# Designing an antibody against Arabidopsis autophagy-related protein 8h

The target is autophagy-related protein 8h from Arabidopsis thaliana: MGIVVKSFKDQFSSDERLKESNNIIAKYPDRIPVIIEKYSNADLPDMEKNKYLVPRDMTVGHFIHMLSKRMQLDPSKALFVFVHNTLPQTASRMDSLYNTFKEEDGFLYMCYSTEKTFG

The starting antibody Fv, numbered sequentially along its heavy (H:) and light (L:) chains: VH: QVQLVESGGGVVRPGRSLRLSCAASGFTFSSYKMNWVRQAPGKGLEWVAYITPGGSVAYYRDSVKGRFTISRDDSKNTLYLQMNSLRTEDTAVYYCARHSDDPMAWFNYGIRLDVWGLGTTVTVSS VL: DIVMTQSPLSLSVTPGEPASISCRSSQSLKTLFGINQLDWYLQKPGHSPQLLIYLMSKRFSGVPDRFSGSGSGTEYTLKISRVEAEDVGVYYCMQNYKIKLTFGQGTKLEIK

Modelled complex:
Amino acid sequence: MGIVVKSFKDQFSSDERLKESNNIIAKYPDRIPVIIEKYSNADLPDMEKNKYLVPRDMTVGHFIHMLSKRMQLDPSKALFVFVHNTLPQTASRMDSLYNTFKEEDGFLYMCYSTEKTFG
Amino acid sequence: QVQLVESGGGVVRPGRSLRLSCAASGFTFSSYKMNWVRQAPGKGLEWVAYITPGGSVAYYRDSVKGRFTISRDDSKNTLYLQMNSLRTEDTAVYYCARHSDDPMAWFNYGIRLDVWGLGTTVTVSS
Amino acid sequence: DIVMTQSPLSLSVTPGEPASISCRSSQSLKTLFGINQLDWYLQKPGHSPQLLIYLMSKRFSGVPDRFSGSGSGTEYTLKISRVEAEDVGVYYCMQNYKIKLTFGQGTKLEIK
């Protein structure tokens, strides 16, 4: 049983989200906009800061490492981050992930969990 | 010490050109977005131009677009402003200013101009 | 373009007394994430500008806690709880909501 927080998509219309992502890309062309949300039953804290501007050349592994440090995770817990129900390769660049999986609203959506398998 | 030092200002006649430089030290210059901001005598602050890390994208206020070119040489830690076709209304102190940024900017960390140079004076008069 | 309007344009304050400066924007500076993209700068006489407050309410490093910022959307306020002689100068608000940055006209703070 997890805490259910309104998702970014539930809070805002697709037009509002697209307008925001276009403004972000114009201001930060060297970054990608990422929305990361807890998988609803994960035994992890809710992330207060779940919206990121990630350098395009950052690896997925580096991004996960920085998230783990930011969340101050218990050393006994592993952090897994998913895109479209798949676990991306940690060596992949974030801009490759963005170009492949960004949604029509211009954001890359990711989920985090304590488990290697989504669902 | 984080520091920005502008140079290249002077007195010129309308229609002439000047090139401003801003020498950066004490930080990883190549990682930061950079700005020029100007202040006419007795007036307020006015943003002029901004350039991304690596120099791939630049933006200008409308009144200088086509006449001014912002650029950077990251190997020399230097920001430039090439000012062509100068007009009397371009008379101002020109500041370079660093955008504060971190390696992974959060949406709740905004753009801010956290380091400013001392300014260099440009006077355009007949 | 986003127009930033400050009031008052000039302010004379007795040392130790509070001061308040208002800034109004022609459109909301609040992102979809609830972040108000409004900064405050101080330009002391004879000096270049320095950052005081960013994201509406966060004090920059080294800024005394007598400075505070508040507001939302299109209305913002900088407060100084007890003005000191070193606070003299011109205060500017600046929006960073759009890439084309714009400043208010400035508010000159003087000591009575």
């Amino acid at each position: 049983m997890g805490i259910v927080v309104k998702s970014f998509k539930d809070q805002f219309s697709s037009d509002e989200r697209l307008k925001e992502s276009n403004n972000i890309i114009a201001k930060y062309p060297d970054r990608i906009p990422v929305i990361i949300e807890k998988y609803s039953n994960a035994d992890l804290p809710d992330m207060e800061k779940n919206k990121y501007l990630v350098p395009r050349d950052m690896t997925v592994g580096h991004f996960i490492h920085m998230l783990s440090k930011r969340m101050q995770l218990d050393p006994s817990k592993a952090l897994f981050v998913f895109v479209h129900n798949t676990l991306p390769q940690t060596a992949s660049r974030m801009d490759s992930l963005y170009n492949t999986f960004k949604e029509e609203d211009g954001f890359l959506y990711m989920c985090y969990s304590t488990e290697k398998t989504f669902g | 010490q984080v520091q920005l030092v502008e140079s290249g200002g002077g007195v010129v006649r309308p229609g002439r050109s000047l090139r401003l430089s801003c020498a950066a030290s004490g930080f990883t210059f190549s990682s930061y977005k950079m700005n020029w901001v100007r202040q006419a005598p007795g007036k307020g602050l006015e943003w002029v131009a901004y350039i991304t890390p690596g120099g791939s994208v630049a933006y200008y206020r409308d009144s200088v677009k086509g006449r001014f070119t912002i650029s950077r040489d990251d190997s020399k830690n230097t920001l430039y402003l090439q000012m062509n076709s100068l007009r009397t209304e371009d008379t101002a102190v020109y500041y370079c200013a660093r955008h504060s940024d971190d390696p992974m900017a959060w949406f709740n960390y905004g753009i801010r101009l956290d380091v400013w140079g001392l300014g260099t004076t440009v006077t355009v008069s007949s | 373009d986003i127009v930033m309007t400050q009031s008052p344009l000039s302010l004379s304050v007795t040392p130790g007394e509070p001061a308040s400066i208002s800034c109004r924007s022609s459109q909301s500076l609040k992102t979809l994430f609830g972040i108000n993209q409004l900064d405050w700068y101080l330009q002391k006489p004879g000096h270049s500008p320095q950052l005081l407050i960013y994201l509406m309410s966060k004090r920059f490093s080294g800024v005394p806690d007598r400075f505070s910022g508040s507001g939302s959307g299109t209305e913002y306020t900088l407060k100084i709880s007890r003005v000191e002689a070193e606070d003299v100068g011109v205060y500017y608000c600046m929006q960073n909501y759009k890439i084309k940055l714009t400043f208010g006209q400035g508010t000159k703070l003087e000591i009575k």

All structures and binding effects described here are computed predictions rather than measurements.

## 1. What about tryptophan in place of H:Tyr50 and asparagine in place of L:Leu32?

Prediction: The candidate ranks about level with the start, which remains the parent sequence. H:Trp50 loses a hydrogen bond to the backbone of target Lys27 (target residues carry no prefix). L:Asn32 trades packing against Phe8, Phe12, Glu16 and Arg17 for hydrogen bonds to Glu20. The pose shifts, and new contacts, including an H:Asp102 salt bridge to Arg70, may compensate.

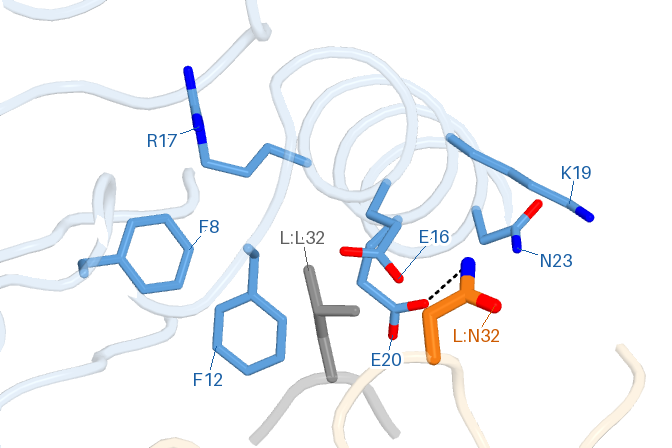
Asparagine in place of L:Leu32 near Phe8, Phe12 and Glu20, with the old side chain gray, the new orange and target residues blue. Each close-up shows one of several predicted models, with close polar atoms joined by dashes; the discussion ignores those that don't recur across predictions.

## 2. How do isoleucines fare in place of H:Met104 and H:Ala105?

Prediction: The ranking hardly moves, so neither is kept. Both positions go from grazing the target to packing against it, H:Ile104 on Tyr52, Pro55, Met58 and Met66, and H:Ile105 on Lys49 and Arg70. Lost light-chain packing may cancel the gain.

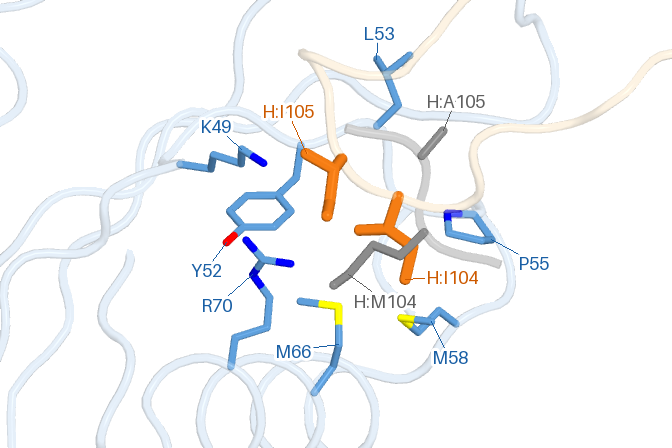
Isoleucines in place of H:Met104 and H:Ala105, with Tyr52, Met66 and Arg70.

## 3. What follows from threonine in place of H:Tyr109 and lysine in place of L:Leu32?

Prediction: This pair ranks far lower and is dropped. No reliable pose emerges to explain why. The tyrosine hydrogen-bonds to Lys49 in the parent sequence, while the leucine lies against two phenylalanines that may suit a charge poorly.

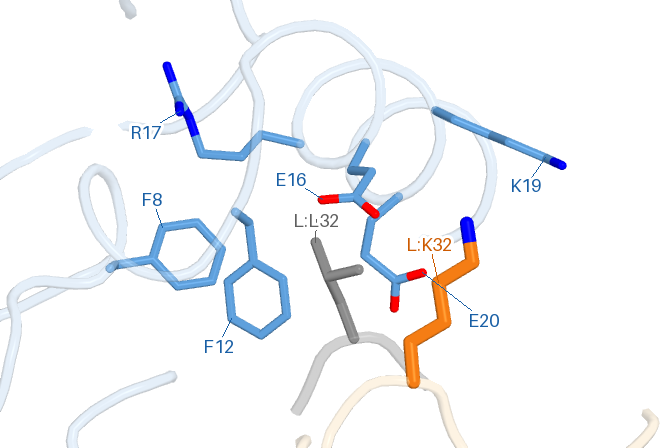
Lysine in place of L:Leu32, with Phe8, Phe12 and Arg17.

## 4. What does methionine do in place of H:Trp106?

Prediction: The modelled interface improves, and this candidate becomes the parent sequence. Tryptophan packs only against Tyr52. Methionine also reaches Val54, Pro55, Met58 and Met66, and its backbone hydrogen-bonds to that of Leu53. A slimmer, flexible side chain probably settles more easily into this hydrophobic patch.

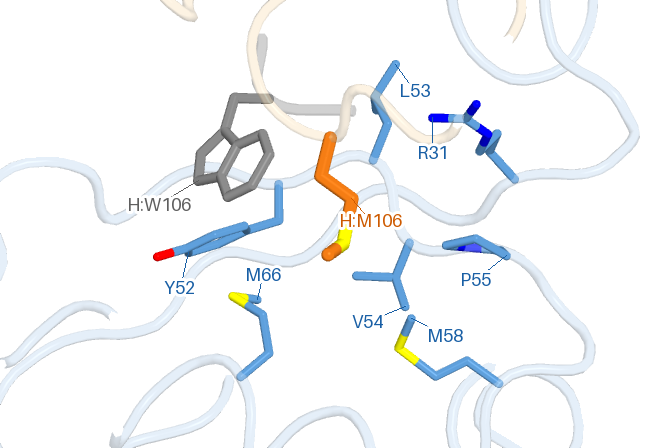
Methionine in place of H:Trp106, with Tyr52, Leu53 and Met66.

## 5. How about tryptophan in place of H:Met106 and arginine in place of L:Tyr97?

Prediction: Little changes overall, and the parent sequence stays. Tryptophan reaches the hydrophobic patch but lacks the Leu53 backbone bond, while L:Arg97 forms a salt bridge with Glu20. Given candidate 4, the arginine may be offsetting a cost from tryptophan.

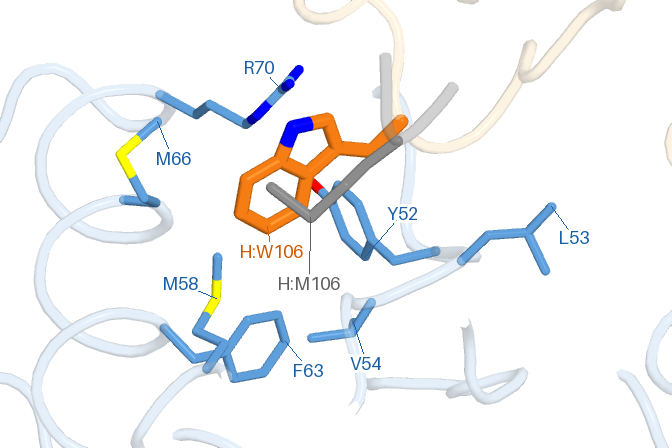
Tryptophan in place of H:Met106, with Tyr52, Phe63 and Met66.

## 6. What comes of aspartate in place of H:Phe107 and glutamate in place of L:Gln37?

Prediction: The modelled interface holds steady, and neither swap is retained. In a shifted pose, H:Asp107 forms a salt bridge with Lys49, and L:Glu37 with Lys27. These may merely repay the loss of phenylalanine's packing against Tyr52 and Arg70.

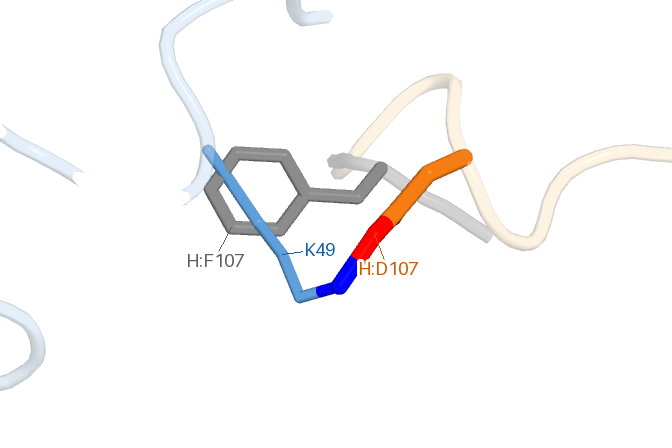
Aspartate in place of H:Phe107 beside Lys49, with the old binder overlaid on the new pose.

## 7. What about valine in place of H:Tyr109 and arginine in place of L:Phe33?

Prediction: The swaps are expected to hurt badly and are discarded. The new pose is uncertain. In the parent sequence, L:Phe33 nestles among Ile24, Ile35, Lys51, Tyr52, Leu53 and target Phe107, a mostly nonpolar pocket unlikely to welcome arginine. Removing tyrosine's ring from Tyr28 and Leu53 could also contribute.

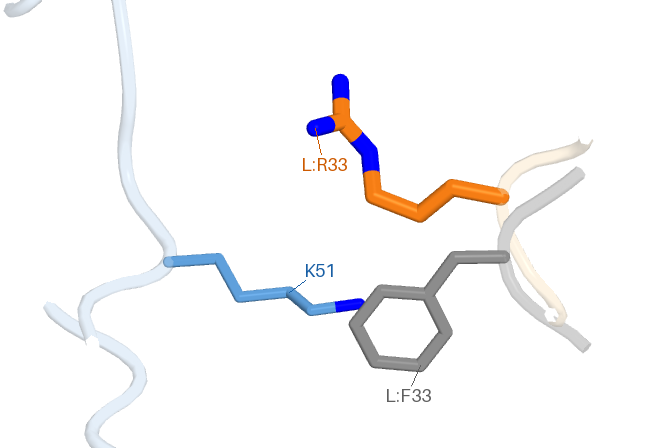
Arginine in place of L:Phe33 beside Lys51, with the old binder overlaid on the new pose.

## 8. How does isoleucine fare in place of H:Tyr109?

Prediction: It ranks lower, so tyrosine stays. Both residues pack against Tyr28 and Leu53. H:Met106 loses Val54 and Pro55, but that also happens in the neutral candidate 6, so contacts leave the drop unexplained. A flat ring may simply fit better than a branched chain.

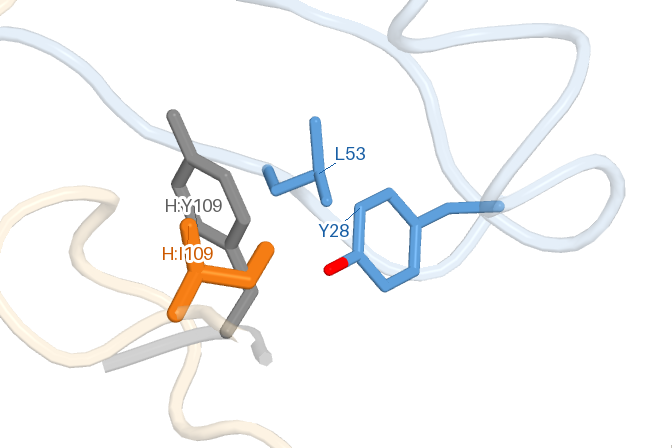
Isoleucine in place of H:Tyr109, with Tyr28 and Leu53.

## 9. What do glutamates do in place of H:Phe107 and L:Phe33?

Prediction: Together they are expected to hurt, and neither is kept. The model cannot place this binder reliably. Since candidate 6 tolerates an acid at H:107, suspicion falls on putting a charge into the nonpolar pocket around L:33.

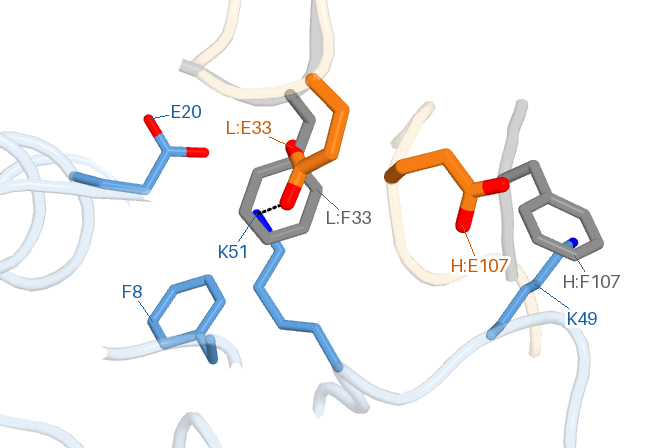
Glutamates in place of H:Phe107 and L:Phe33 near Glu20, Lys49 and Lys51, with the old binder overlaid on the new pose.

## 10. What happens with glutamine in place of H:Met106 and leucine in place of H:Tyr109?

Prediction: The modelled interface deteriorates, and the parent sequence stands. As the pose shifts, polar H:Gln106 keeps the Leu53 backbone bond but loses methionine's hydrophobic packing. H:Leu109 adds contact with Arg31 and a backbone hydrogen bond to Tyr28, yet lacks a ring. Either swap could be responsible.

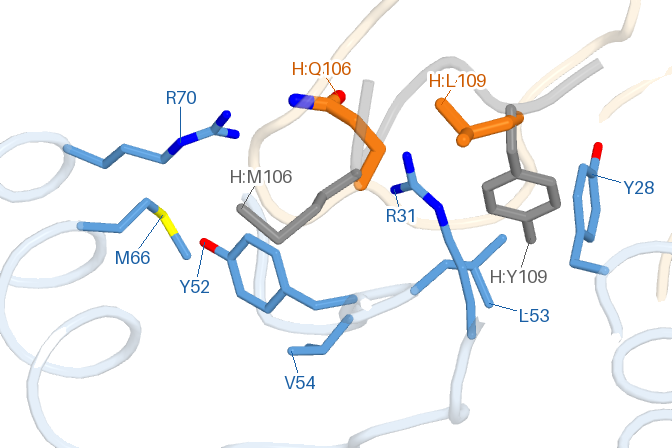
Glutamine in place of H:Met106 and leucine in place of H:Tyr109, with Tyr28, Tyr52 and Leu53.

## 11. How about asparagine in place of H:Phe107 and phenylalanine in place of H:Tyr109?

Prediction: The result is roughly a tie, and neither carries forward. The pose shifts, leaving H:Asn107 against Lys49 and H:Phe109 against Leu53. This suggests that H:107 is permissive, and that the ring at H:109 matters more than its hydroxyl.

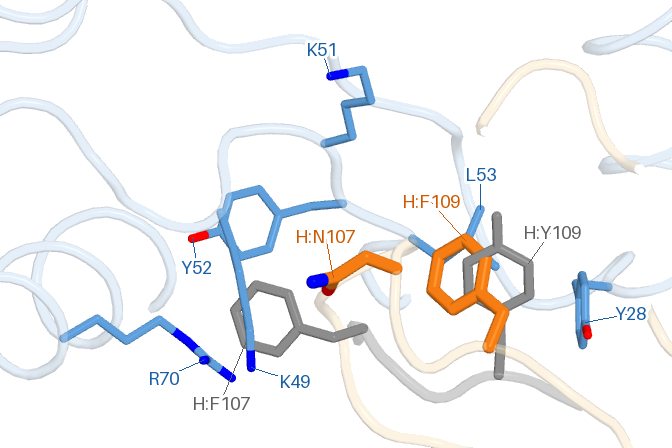
Asparagine in place of H:Phe107 and phenylalanine in place of H:Tyr109, with Tyr28, Lys49 and Leu53.

## 12. What do leucines do in place of H:Ile111 and L:Phe33?

Prediction: The candidate ranks lower and is set aside. H:Leu111 still packs against Tyr28 and adds a backbone hydrogen bond to it. L:Leu33 picks up Phe8 but loses Ile35, Tyr52 and Leu53, so an underfilled pocket is a plausible cause.

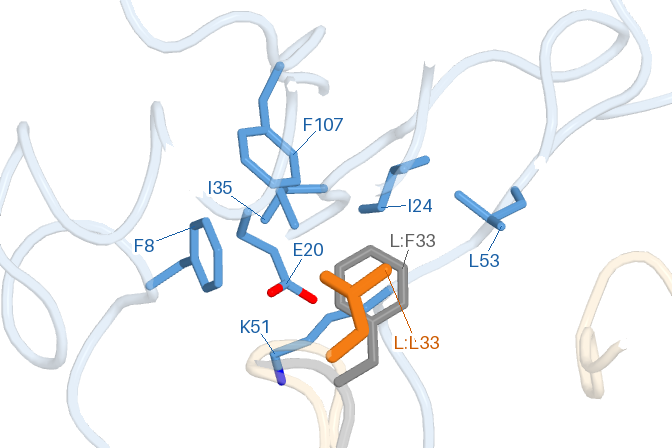
Leucine in place of L:Phe33, with Phe8, Ile24, Ile35 and Lys51.

## 13. What comes of leucine in place of H:Met106 and arginine in place of L:Tyr97?

Prediction: This candidate ranks far higher and becomes the parent sequence. H:Leu106 packs against Tyr52, Met58, Phe63 and Met66 while keeping the Leu53 backbone bond, and L:Arg97 again pairs with Glu20. Candidate 5 differs only in having tryptophan at H:106, so compact leucine appears the better fit. Arginine's own share is not isolated.

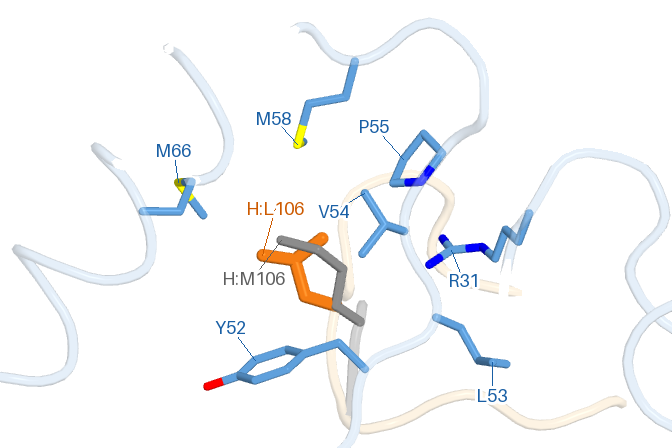
Leucine in place of H:Met106, with Tyr52, Leu53, Met58 and Met66.

## 14. What about proline in place of H:Ala105 and tyrosine in place of L:Lys98?

Prediction: The pair is expected to help, and both join the parent sequence. Where alanine makes a backbone hydrogen bond to Arg31, proline covers Tyr52, Val54, Pro55, Met58, Phe63 and Met66, perhaps also stiffening the loop. H:Met104 takes over the Arg31 bond, and H:Leu106 exchanges Tyr52 and Met66 for Arg31. L:Tyr98 replaces a faint Asn23 contact with a backbone hydrogen bond to Lys27. Either swap may drive the gain.

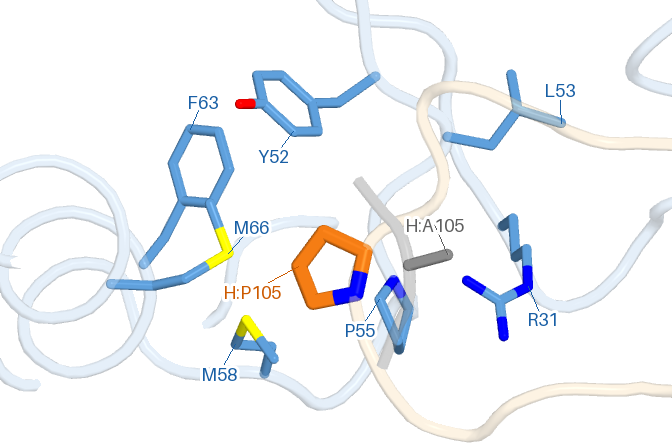
Proline in place of H:Ala105 near Tyr52, Phe63 and Met66, with the old binder overlaid on the new pose.

## 15. What happens with glycine in place of H:Asn108 and asparagine in place of H:Gly110?

Prediction: The modelled interface deteriorates slightly, so neither is adopted. These positions scarcely meet the target before or after. Moving a flexible glycine may reshape the loop, since H:Pro105, H:Phe107 and H:Tyr109 each lose some packing.

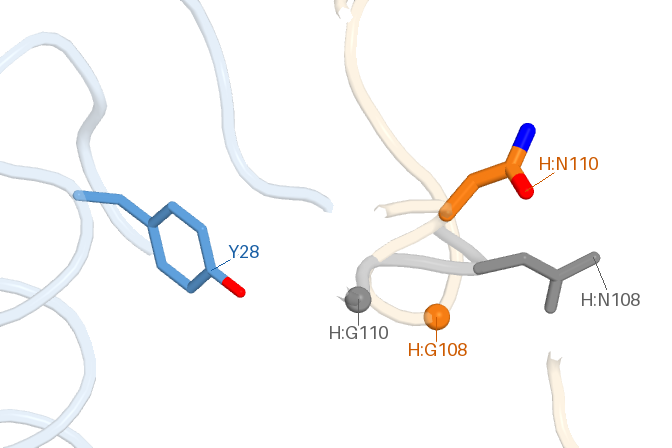
Glycine in place of H:Asn108 and asparagine in place of H:Gly110, with Tyr28.

## What does this target want from a binder?

Candidate 14 is the best overall, carrying H:Pro105, H:Leu106, L:Arg97 and L:Tyr98. It ranks far higher than the start, with a confidently predicted interface.

Its sequence: VH: QVQLVESGGGVVRPGRSLRLSCAASGFTFSSYKMNWVRQAPGKGLEWVAYITPGGSVAYYRDSVKGRFTISRDDSKNTLYLQMNSLRTEDTAVYYCARHSDDPMPLFNYGIRLDVWGLGTTVTVSS VL: DIVMTQSPLSLSVTPGEPASISCRSSQSLKTLFGINQLDWYLQKPGHSPQLLIYLMSKRFSGVPDRFSGSGSGTEYTLKISRVEAEDVGVYYCMQNRYIKLTFGQGTKLEIK

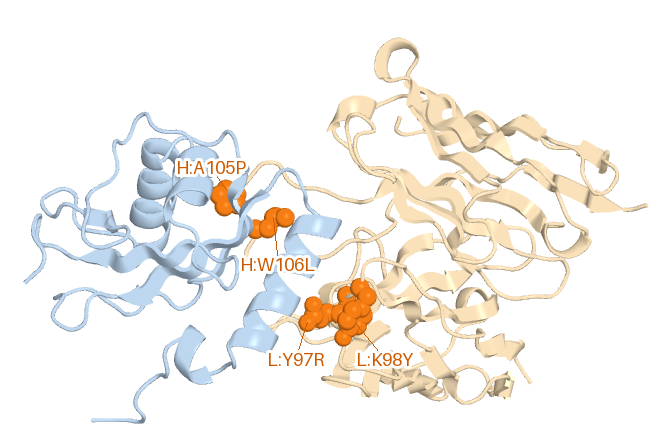
The final complex, with the target pale blue, the binder pale orange and side chains that differ from the start as orange spheres.

The predictions favor compact nonpolar residues in the third heavy-chain binding loop: proline at H:105 over the Tyr52 and Met66 patch, and leucine at H:106 with its backbone bonded to Leu53. They also favor aromatic rings at L:33, in the Ile24 and Ile35 pocket, and at H:109, against Tyr28 and Leu53. Around this core, the best model pairs L:Arg97 with Glu20 and bonds the backbone of L:Tyr98 to Lys27, though neither swap is tested alone.

H:107 appears to tolerate polar residues. The predictions argue against tryptophan at H:106 and nonaromatic residues at H:109. On the weaker evidence of paired swaps, they also discourage glutamine at H:106, lysine at L:32, and charged or smaller side chains at L:33.